Side-chain swaps in an antibody against a bacterial tetraphosphatase

A protein surface that mixes charged, amide and aromatic side chains poses a chemical dilemma: covering its nonpolar parts is favorable, but any polar group buried along the way needs a partner to replace the water it loses. This site, formed by helices and loops of the bis(5'-nucleosyl)-tetraphosphatase (symmetrical) from an Acholeplasmataceae bacterium, offered such a mixture to an antibody Fv. All structures and effects of sequence changes described here were computed, not measured.

Target sequence: MDYKVLMLKKLRSYPKRINHTLNVLERALELGKLYNASLEVLEVASLLHDITKYHTKEEHLNLVKDESILKCYDESLHHSISAYYYAKEIGIKDAKILEAIRYHIWGKVEMNLETMILVVSDYTEKDRKFKEAKTAYKIAKEDIVKGYLYIMEKTMEYLIKNNINPHKEQIKVYNYYKEKCKGEIDARKNS

Starting antibody: VH: EVQLVESGGDLVKPGGSLKLSCAASRFTFSSYAMSWVRQTPDKRLEWVATILSKSDSIYYPDSVKGRFTISRDNAKNTLYLQMSSLRSEDTAMYYCARREGFPYGYWGQGTSVTVSS VL: DVVMTQTPLSLPVSLGDQASISCRSSQSLENPLGDDLLHWYLQKPGQSPKVLMYKADNRASGVSDRFSGSGSGTDFTLKISRVEAEDLGVYFCSQTAQEPRTFGAGTKLELK

Modelled complex:
Amino acid sequence: MDYKVLMLKKLRSYPKRINHTLNVLERALELGKLYNASLEVLEVASLLHDITKYHTKEEHLNLVKDESILKCYDESLHHSISAYYYAKEIGIKDAKILEAIRYHIWGKVEMNLETMILVVSDYTEKDRKFKEAKTAYKIAKEDIVKGYLYIMEKTMEYLIKNNINPHKEQIKVYNYYKEKCKGEIDARKNS
Amino acid sequence: EVQLVESGGDLVKPGGSLKLSCAASRFTFSSYAMSWVRQTPDKRLEWVATILSKSDSIYYPDSVKGRFTISRDNAKNTLYLQMSSLRSEDTAMYYCARREGFPYGYWGQGTSVTVSS
Amino acid sequence: DVVMTQTPLSLPVSLGDQASISCRSSQSLENPLGDDLLHWYLQKPGQSPKVLMYKADNRASGVSDRFSGSGSGTDFTLKISRVEAEDLGVYFCSQTAQEPRTFGAGTKLELK
Repeated sequence: MDYKVLMLKKLRSYPKRINHTLNVLERALELGKLYNASLEVLEVASLLHDITKYHTKEEHLNLVKDESILKCYDESLHHSISAYYYAKEIGIKDAKILEAIRYHIWGKVEMNLETMILVVSDYTEKDRKFKEAKTAYKIAKEDIVKGYLYIMEKTMEYLIKNNINPHKEQIKVYNYYKEKCKGEIDARKNS
Repeated sequence: EVQLVESGGDLVKPGGSLKLSCAASRFTFSSYAMSWVRQTPDKRLEWVATILSKSDSIYYPDSVKGRFTISRDNAKNTLYLQMSSLRSEDTAMYYCARREGFPYGYWGQGTSVTVSS
Repeated sequence: DVVMTQTPLSLPVSLGDQASISCRSSQSLENPLGDDLLHWYLQKPGQSPKVLMYKADNRASGVSDRFSGSGSGTDFTLKISRVEAEDLGVYFCSQTAQEPRTFGAGTKLELK
């Protein structure tokens, strides 16, 4: 199946979303090469990550089948969940592709490298207009985990500044990788 | 169902002071960021102040910074705006607004402030 | 400050017409989460403003599906598929992407 053609068809009414998706793909392949990740996984996951972005609430529910799953998350995350089920429905079985789609917004504990690259690429694609995107990209080119942590810090700070509590899962994933990064620093000091 | 009722608007002279109140009911006041937004006589809307639910972060535009103080009493479900060094350009209808994350999701009916010699 | 420019400032309509209101910002309204922080309010005659749309294309609770929002970055549109009498009033766009939070000057939707 040609997933680029599928994306272009499904998002045909949303040229900015098409441009974003192609820019995410470009950034994901660049970072994938740098970190020796699977370019095949990144290509498919990038093309499909926003495929259900403009679905109605009913359309999301028709894919997910379980309203209680959607109720656990803010509306802004529903497309990652429904895109995962859409990918399964069209025959995708690769667990790395499915994980990257499902968790592209903030990742998960012990995520695959490709998932982290997609999270970073979504935030840093070349047409992002906010200052933090450029800084995150510079950091991520040197250390993907530090780039990911910077992104999570900036998004959580932003939510808190707006009186929005970050989701418990986002906090848990952030803390996991923050402690992992601290442990690597402490190991260097002790060696 | 959310209810926000502003009070304390009055006619004052330039340089004067005034304290506005907003009584909140029918929601958990302490869980929400609150803002003041004003509408000038030409019908333009201008953000005036925001206070987060814990009162630990407060924001003002430069036009009122140093002259206005937003505060809240979560035990009394009340939002305040202390205004000082009032100017004629502060003449407006002042609305109390509950933030719904980013947008101003609920607005009161407003209280009128006129600054005139 | 981010300047919000609405066009037209006055929009005369007949009931049943389709209406379209434009809002342009001087800077991108995309936030670090990838949302466009552009919101629409309707102020009916004699009333305070009420939220109509948030984050460009999301309808607030209880808002008719006759309303739709579109756009991204700096250019945004609010559309009304069939104008009803209850839709008359002043429409404001607002941005919350950058401080100070700012509003457009308003578009008055009124009968011809």

Residues are numbered sequentially along each chain, not by an antibody numbering scheme. At the start, the light chain's CDR-L1 lay against target R128, K129, F130, T155, Y158 and L159, while the heavy-chain loops gathered around target N162, N163 and I164.

1. The first variant carried light-chain P32I, in CDR-L1, where the proline rested against target F130 and Y158. In the prediction, the advantage in binding went to the variant over the starting design. Isoleucine kept both aromatic contacts and also reached target E132 and K154, probably because its branched hydrocarbon covered more surface than the compact proline ring. This became the best design so far.

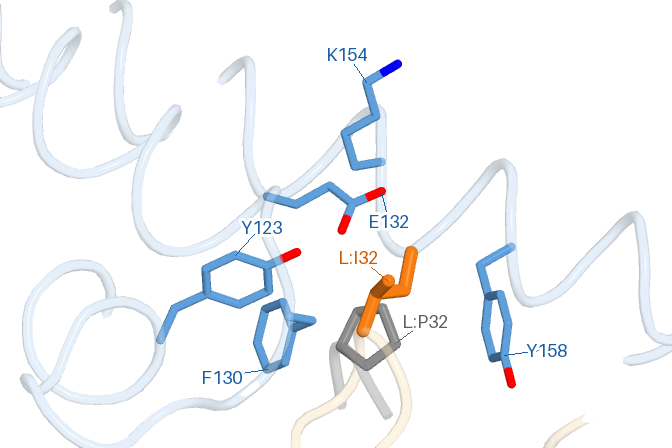
Light-chain P32I with target Y123, F130, E132, K154 and Y158, the old side chain shown in gray, the new one in orange and the target's residues in blue. In every panel, a dashed line is a polar contact in that particular model; the text counts only contacts that most of the models share.

2. Heavy-chain A33S was combined with light-chain I32G and R59N. The alanine touched target N163, the isoleucine lay among target F130, E132, K154 and Y158, and the arginine grazed target T56 and E75. These swaps were predicted to make binding far weaker, and no reliable complex emerged. Removing the isoleucine side chain was the likeliest cause, though it was not tested alone. The variant was dropped.

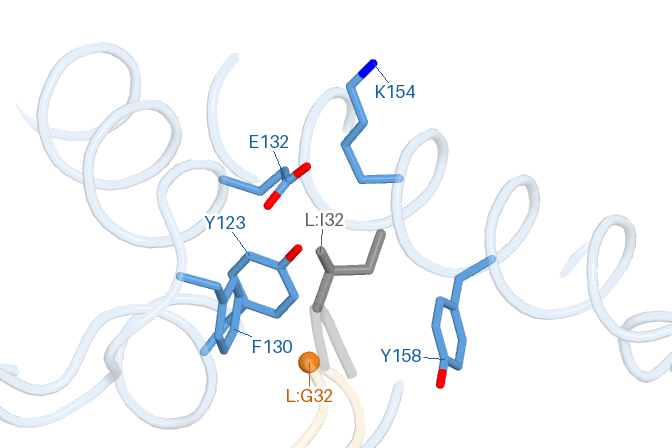
Light-chain I32G with target Y123, F130, E132, K154 and Y158.

3. Heavy-chain L52M changed a residue touching target N163. With it came light-chain L33F, beside target T155, Y158 and L159, and light-chain G34L, which had only brushed target R128 and F130. Our model estimated that the set diminished binding. Methionine and phenylalanine kept the old partners, while the new leucine met target R17, H20 and R128 and hydrogen-bonded to R17 through its backbone. Light-chain I32 also gained contacts, but light-chain E30 lost its salt bridge to target R128. Added bulk may have shifted CDR-L1 unfavorably. None of the swaps was kept.

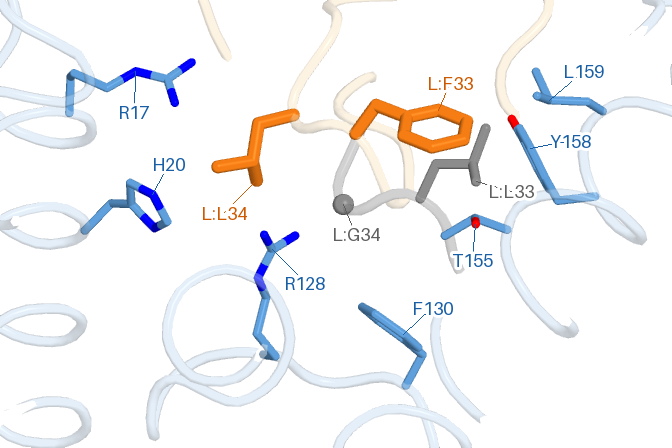
Light-chain L33F and G34L with target R17, H20, R128, F130, T155, Y158 and L159.

4. Light-chain S61N altered a CDR-L2 serine in faint contact with target K57. The modeled complex suggested essentially unchanged binding versus the best design so far. Asparagine found no lasting partner, and the hydrogen bond from light-chain Y54 to target E75 disappeared, so this edge of the interface seemed to matter little. Serine stayed.

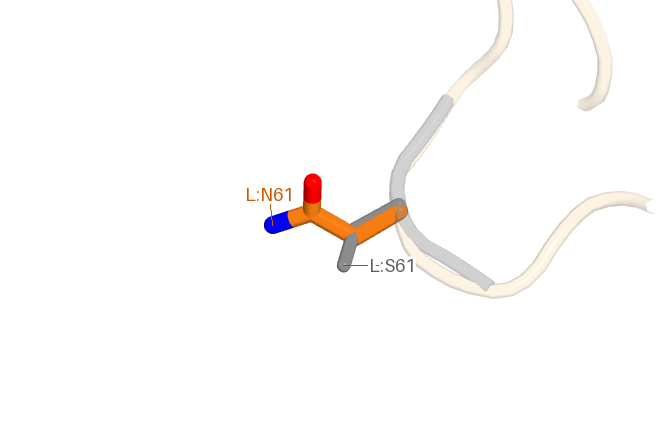
Light-chain S61N, with the old binder laid onto the new pose and no target residue near enough to draw.

5. Light-chain I32E put a carboxylate where isoleucine had contacted target F130, E132, K154 and Y158. Compared with the best design so far, it produced far looser predicted binding, and the antibody could not be placed with confidence. Although target K154 offered a positive charge, glutamate would have had to shed water between aromatic rings and approach the like-charged target E132. The spot apparently needed a nonpolar side chain, and isoleucine remained.

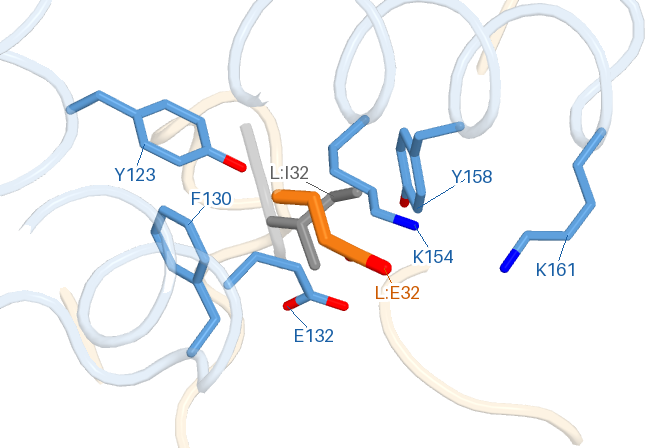
Light-chain I32E with target Y123, F130, E132, K154, Y158 and K161.

6. Heavy-chain A33N, against target N163, was paired with light-chain R59T, at the fringe near target T56 and E75. Judged against the best design so far, the pair conferred no clear change in computed binding. Neither new residue held a contact. Heavy-chain S53 lost its backbone hydrogen bond to target N163, and heavy-chain F102 left target I164. Both swapped positions thus seemed tolerant, which strengthened the case against glycine in variant 2. The pair was not retained.

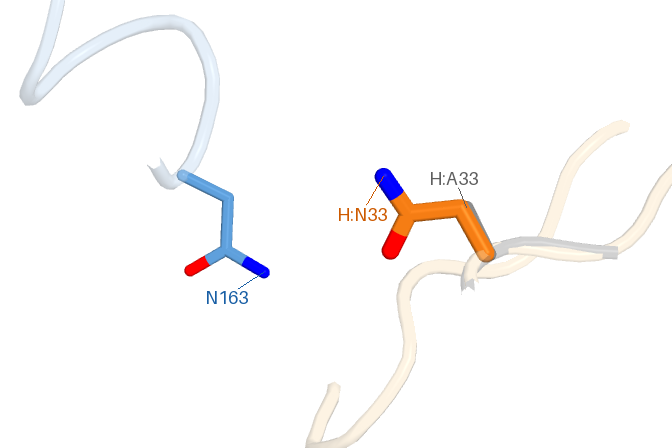
Heavy-chain A33N with target N163, the old binder laid onto the new pose.

7. Heavy-chain S31T, D56S and G105D changed one residue in each heavy-chain CDR. The serine skimmed target N163, and the other two had no stable contact. Against the best design so far, the predicted advantage lay with the variant. Threonine made a backbone hydrogen bond to target N163, while the other new residues stayed off the target. Its branched side chain may have steadied CDR-H1, but the credit could not be divided. All three swaps were carried forward.

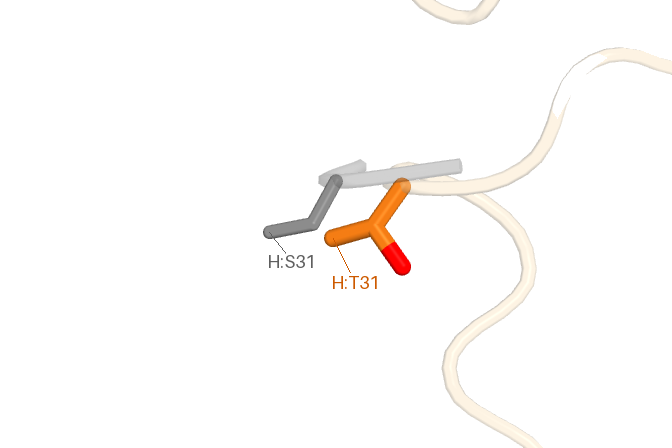
Heavy-chain S31T, with no target residue near enough to draw.

8. Heavy-chain G101N added a side chain in CDR-H3, where glycine had lightly touched target N162 and I164. The swap made modeled binding about the same. Asparagine settled against target I164, while the salt bridge from light-chain E30 to target R128 was lost. The two changes may have canceled, or both may have been minor. Glycine was kept.

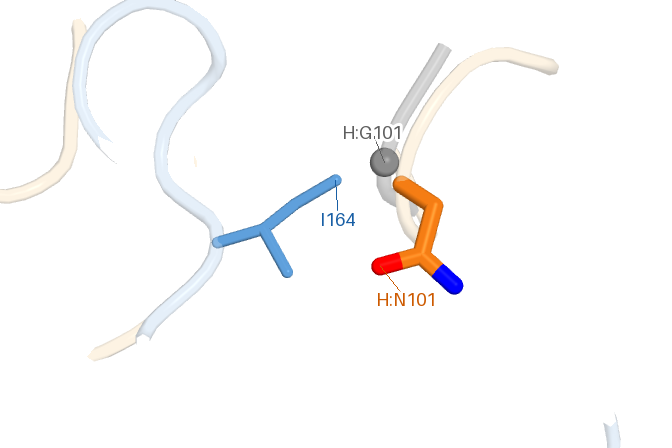
Heavy-chain G101N with target I164.

9. This variant combined heavy-chain K54Y and F102Y with light-chain L33F. The lysine grazed target N163, the phenylalanine lay on target Y158, N162 and I164, and the leucine on target T155, Y158 and L159. Our model estimated that binding was greatly diminished. The last two positions kept their partners, and heavy-chain Y54 only brushed target N163 and N165. Light-chain I32 traded target K154 for Y123 and T155. These modest shifts did not explain so large a drop. Light-chain L33F had now featured in two setbacks, though never alone, and the variant was discarded.

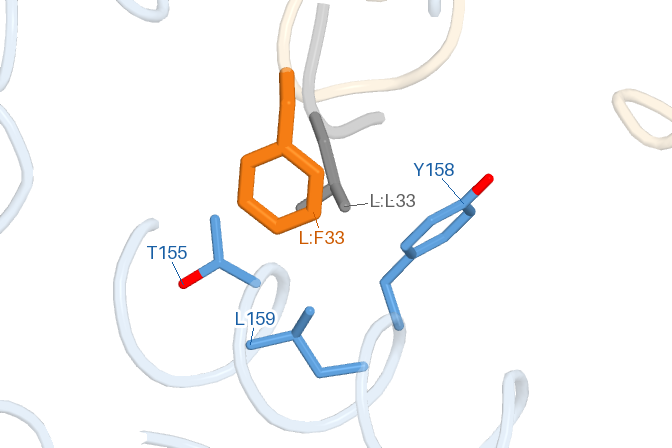
Light-chain L33F with target T155, Y158 and L159.

10. Heavy-chain S53G and R99Y were tried with light-chain D57Q. Each old residue made hydrogen bonds: the serine to target N163, the arginine to the backbone of target N162, and the aspartate to target Y54. The modeled complex suggested that the swaps loosened binding. Glycine kept only the backbone bond, tyrosine scarcely reached target N162, and glutamine merely skimmed target K53 and H55. New contacts elsewhere, including a salt bridge from light-chain E30 to target R17, apparently did not repay the lost hydrogen bonds. The variant was set aside.

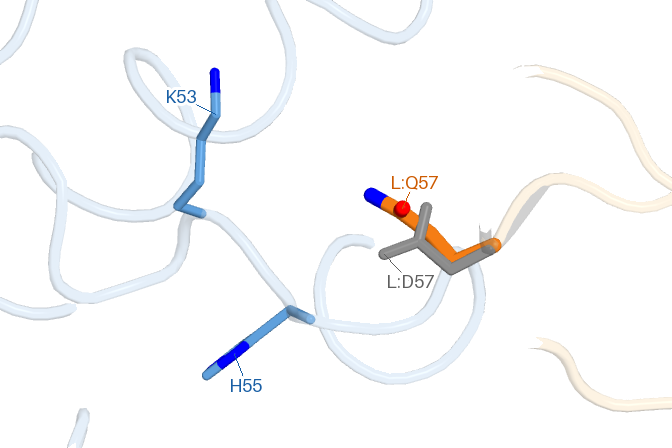
Light-chain D57Q with target K53 and H55, the old binder laid onto the new pose.

11. Light-chain A97L enlarged a CDR-L3 residue that had no lasting contact with the target. Compared with the best design so far, it produced looser computed binding. Leucine made no contact either, yet light-chain I32, D57 and S72 lost their packing against target K154, Y54 and K16, respectively. The effect was presumably indirect, perhaps through crowding of neighboring loops. Alanine stayed.

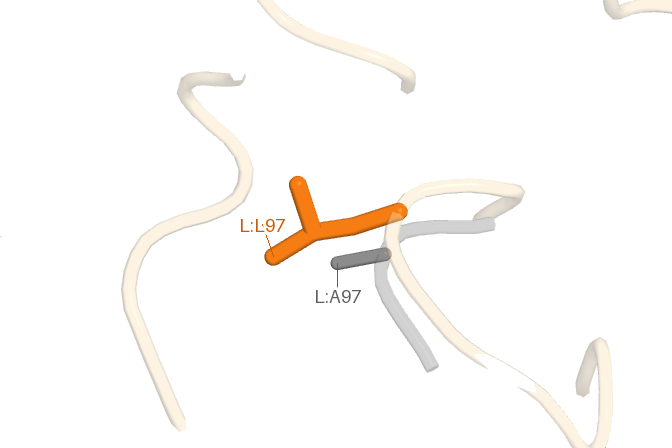
Light-chain A97L, with no target residue near enough to draw.

12. Light-chain I32P restored the original proline, alongside light-chain D36E. The isoleucine touched target F130, E132, K154 and Y158 and by now had a backbone hydrogen bond to target Y123, while the aspartate formed a salt bridge with target K16. Judged against the best design so far, the pair conferred diminished predicted binding. Proline reached only target F130 and Y158, mirroring variant 1. The longer glutamate lost the salt bridge despite having the same charge, which may have added to the cost. Neither swap was kept.

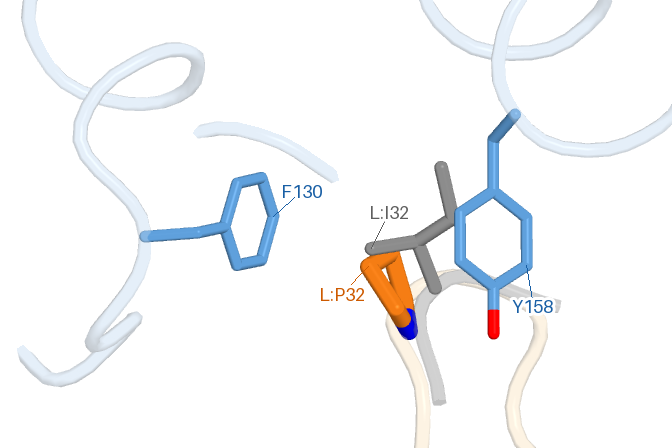
Light-chain I32P with target F130 and Y158, the old binder laid onto the new pose.

13. Heavy-chain R99Y returned, this time with light-chain L37P. The arginine hydrogen-bonded to the backbone of target N162, and the leucine just reached target Y158. In the model, the variant had the advantage over the best design so far. Tyrosine now both packed against target N162 and hydrogen-bonded to it, while proline remained marginal. Heavy-chain L52 gained target K161, and light-chain I32 gained target Y123 and T155, although heavy-chain F102 left target N162 and light-chain L33 left target T155. Given variant 10, the tyrosine's fit seemed to depend on context, and proline may have helped by stiffening CDR-L1. Both swaps were carried forward.

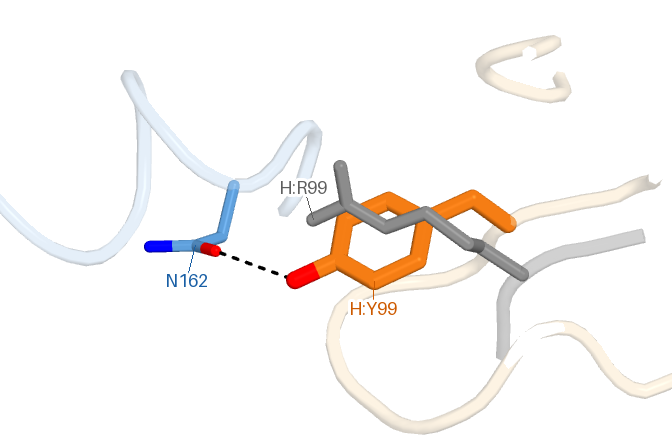
Heavy-chain R99Y with target N162.

14. Light-chain L33N placed an amide of similar size where leucine lay against target Y158 and L159. It was predicted to make binding weaker. Asparagine kept both neighbors and added a hydrogen bond to the backbone of target T155, but light-chain I32 lost contact with target Y158. The new bond probably could not pay for burying a polar group on this hydrophobic patch. Leucine remained.

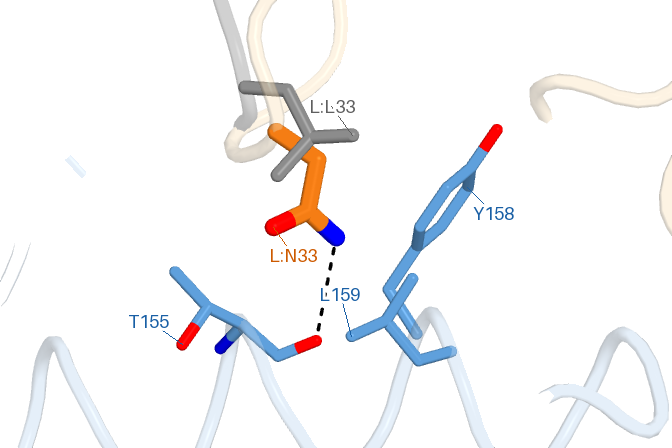
Light-chain L33N with target T155, Y158 and L159.

15. Heavy-chain S56D put the original aspartate back at a CDR-H2 position with no stable target contact. Our model estimated that it left binding about unchanged. Aspartate also stayed off the target, suggesting that the gain in variant 7 had come from heavy-chain S31T, G105D or both. Serine was retained.

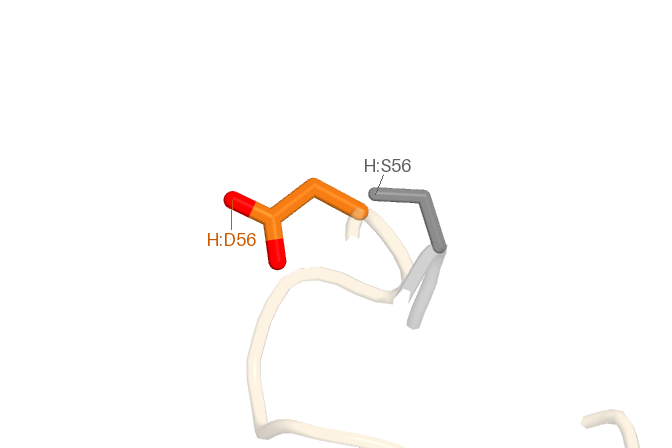
Heavy-chain S56D, with no target residue near enough to draw.

The best design overall was variant 13, carrying heavy-chain S31T, D56S, R99Y and G105D and light-chain P32I and L37P. Its interface was modeled with confidence, and its predicted binding was far better than the starting design's.

Final antibody: VH: EVQLVESGGDLVKPGGSLKLSCAASRFTFSTYAMSWVRQTPDKRLEWVATILSKSSSIYYPDSVKGRFTISRDNAKNTLYLQMSSLRSEDTAMYYCARYEGFPYDYWGQGTSVTVSS VL: DVVMTQTPLSLPVSLGDQASISCRSSQSLENILGDDPLHWYLQKPGQSPKVLMYKADNRASGVSDRFSGSGSGTDFTLKISRVEAEDLGVYFCSQTAQEPRTFGAGTKLELK

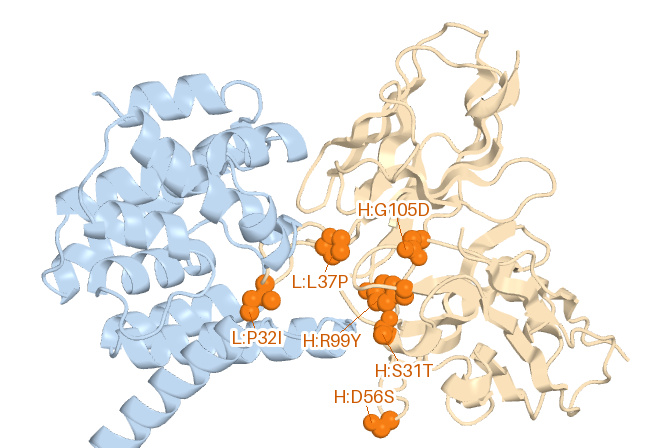
The whole final complex, with the target in pale blue, the binder in pale orange and the side chains that differ from the start as orange spheres.

On the light chain, the predictions favored a nonpolar pair in CDR-L1. Light-chain I32 spanned target Y123, F130, E132, K154, T155 and Y158, and light-chain L33 covered target Y158 and L159. Polar residues bordered them in the final model, with light-chain E30 pairing with target R128 and light-chain N31 hydrogen-bonding to target Y158.

On the heavy chain, the favored design satisfied two target asparagines. The backbone of heavy-chain T31 and the small, polar heavy-chain S53 hydrogen-bonded to target N163, with heavy-chain A33 and L52 packed alongside. Heavy-chain Y99 offered target N162 both a ring and a hydrogen bond, though it was favored only in combination with light-chain L37P.

The predictions argued against glutamate or proline at light-chain 32, asparagine at light-chain 33 and leucine at light-chain 97. Less certainly, because they came with other swaps, they also disfavored glycine at light-chain 32 and heavy-chain 53, and extra bulk at light-chain 33 and 34. Above all, they favored covering the patch around target F130 and Y158 with branched aliphatic side chains, while keeping charges at its rim.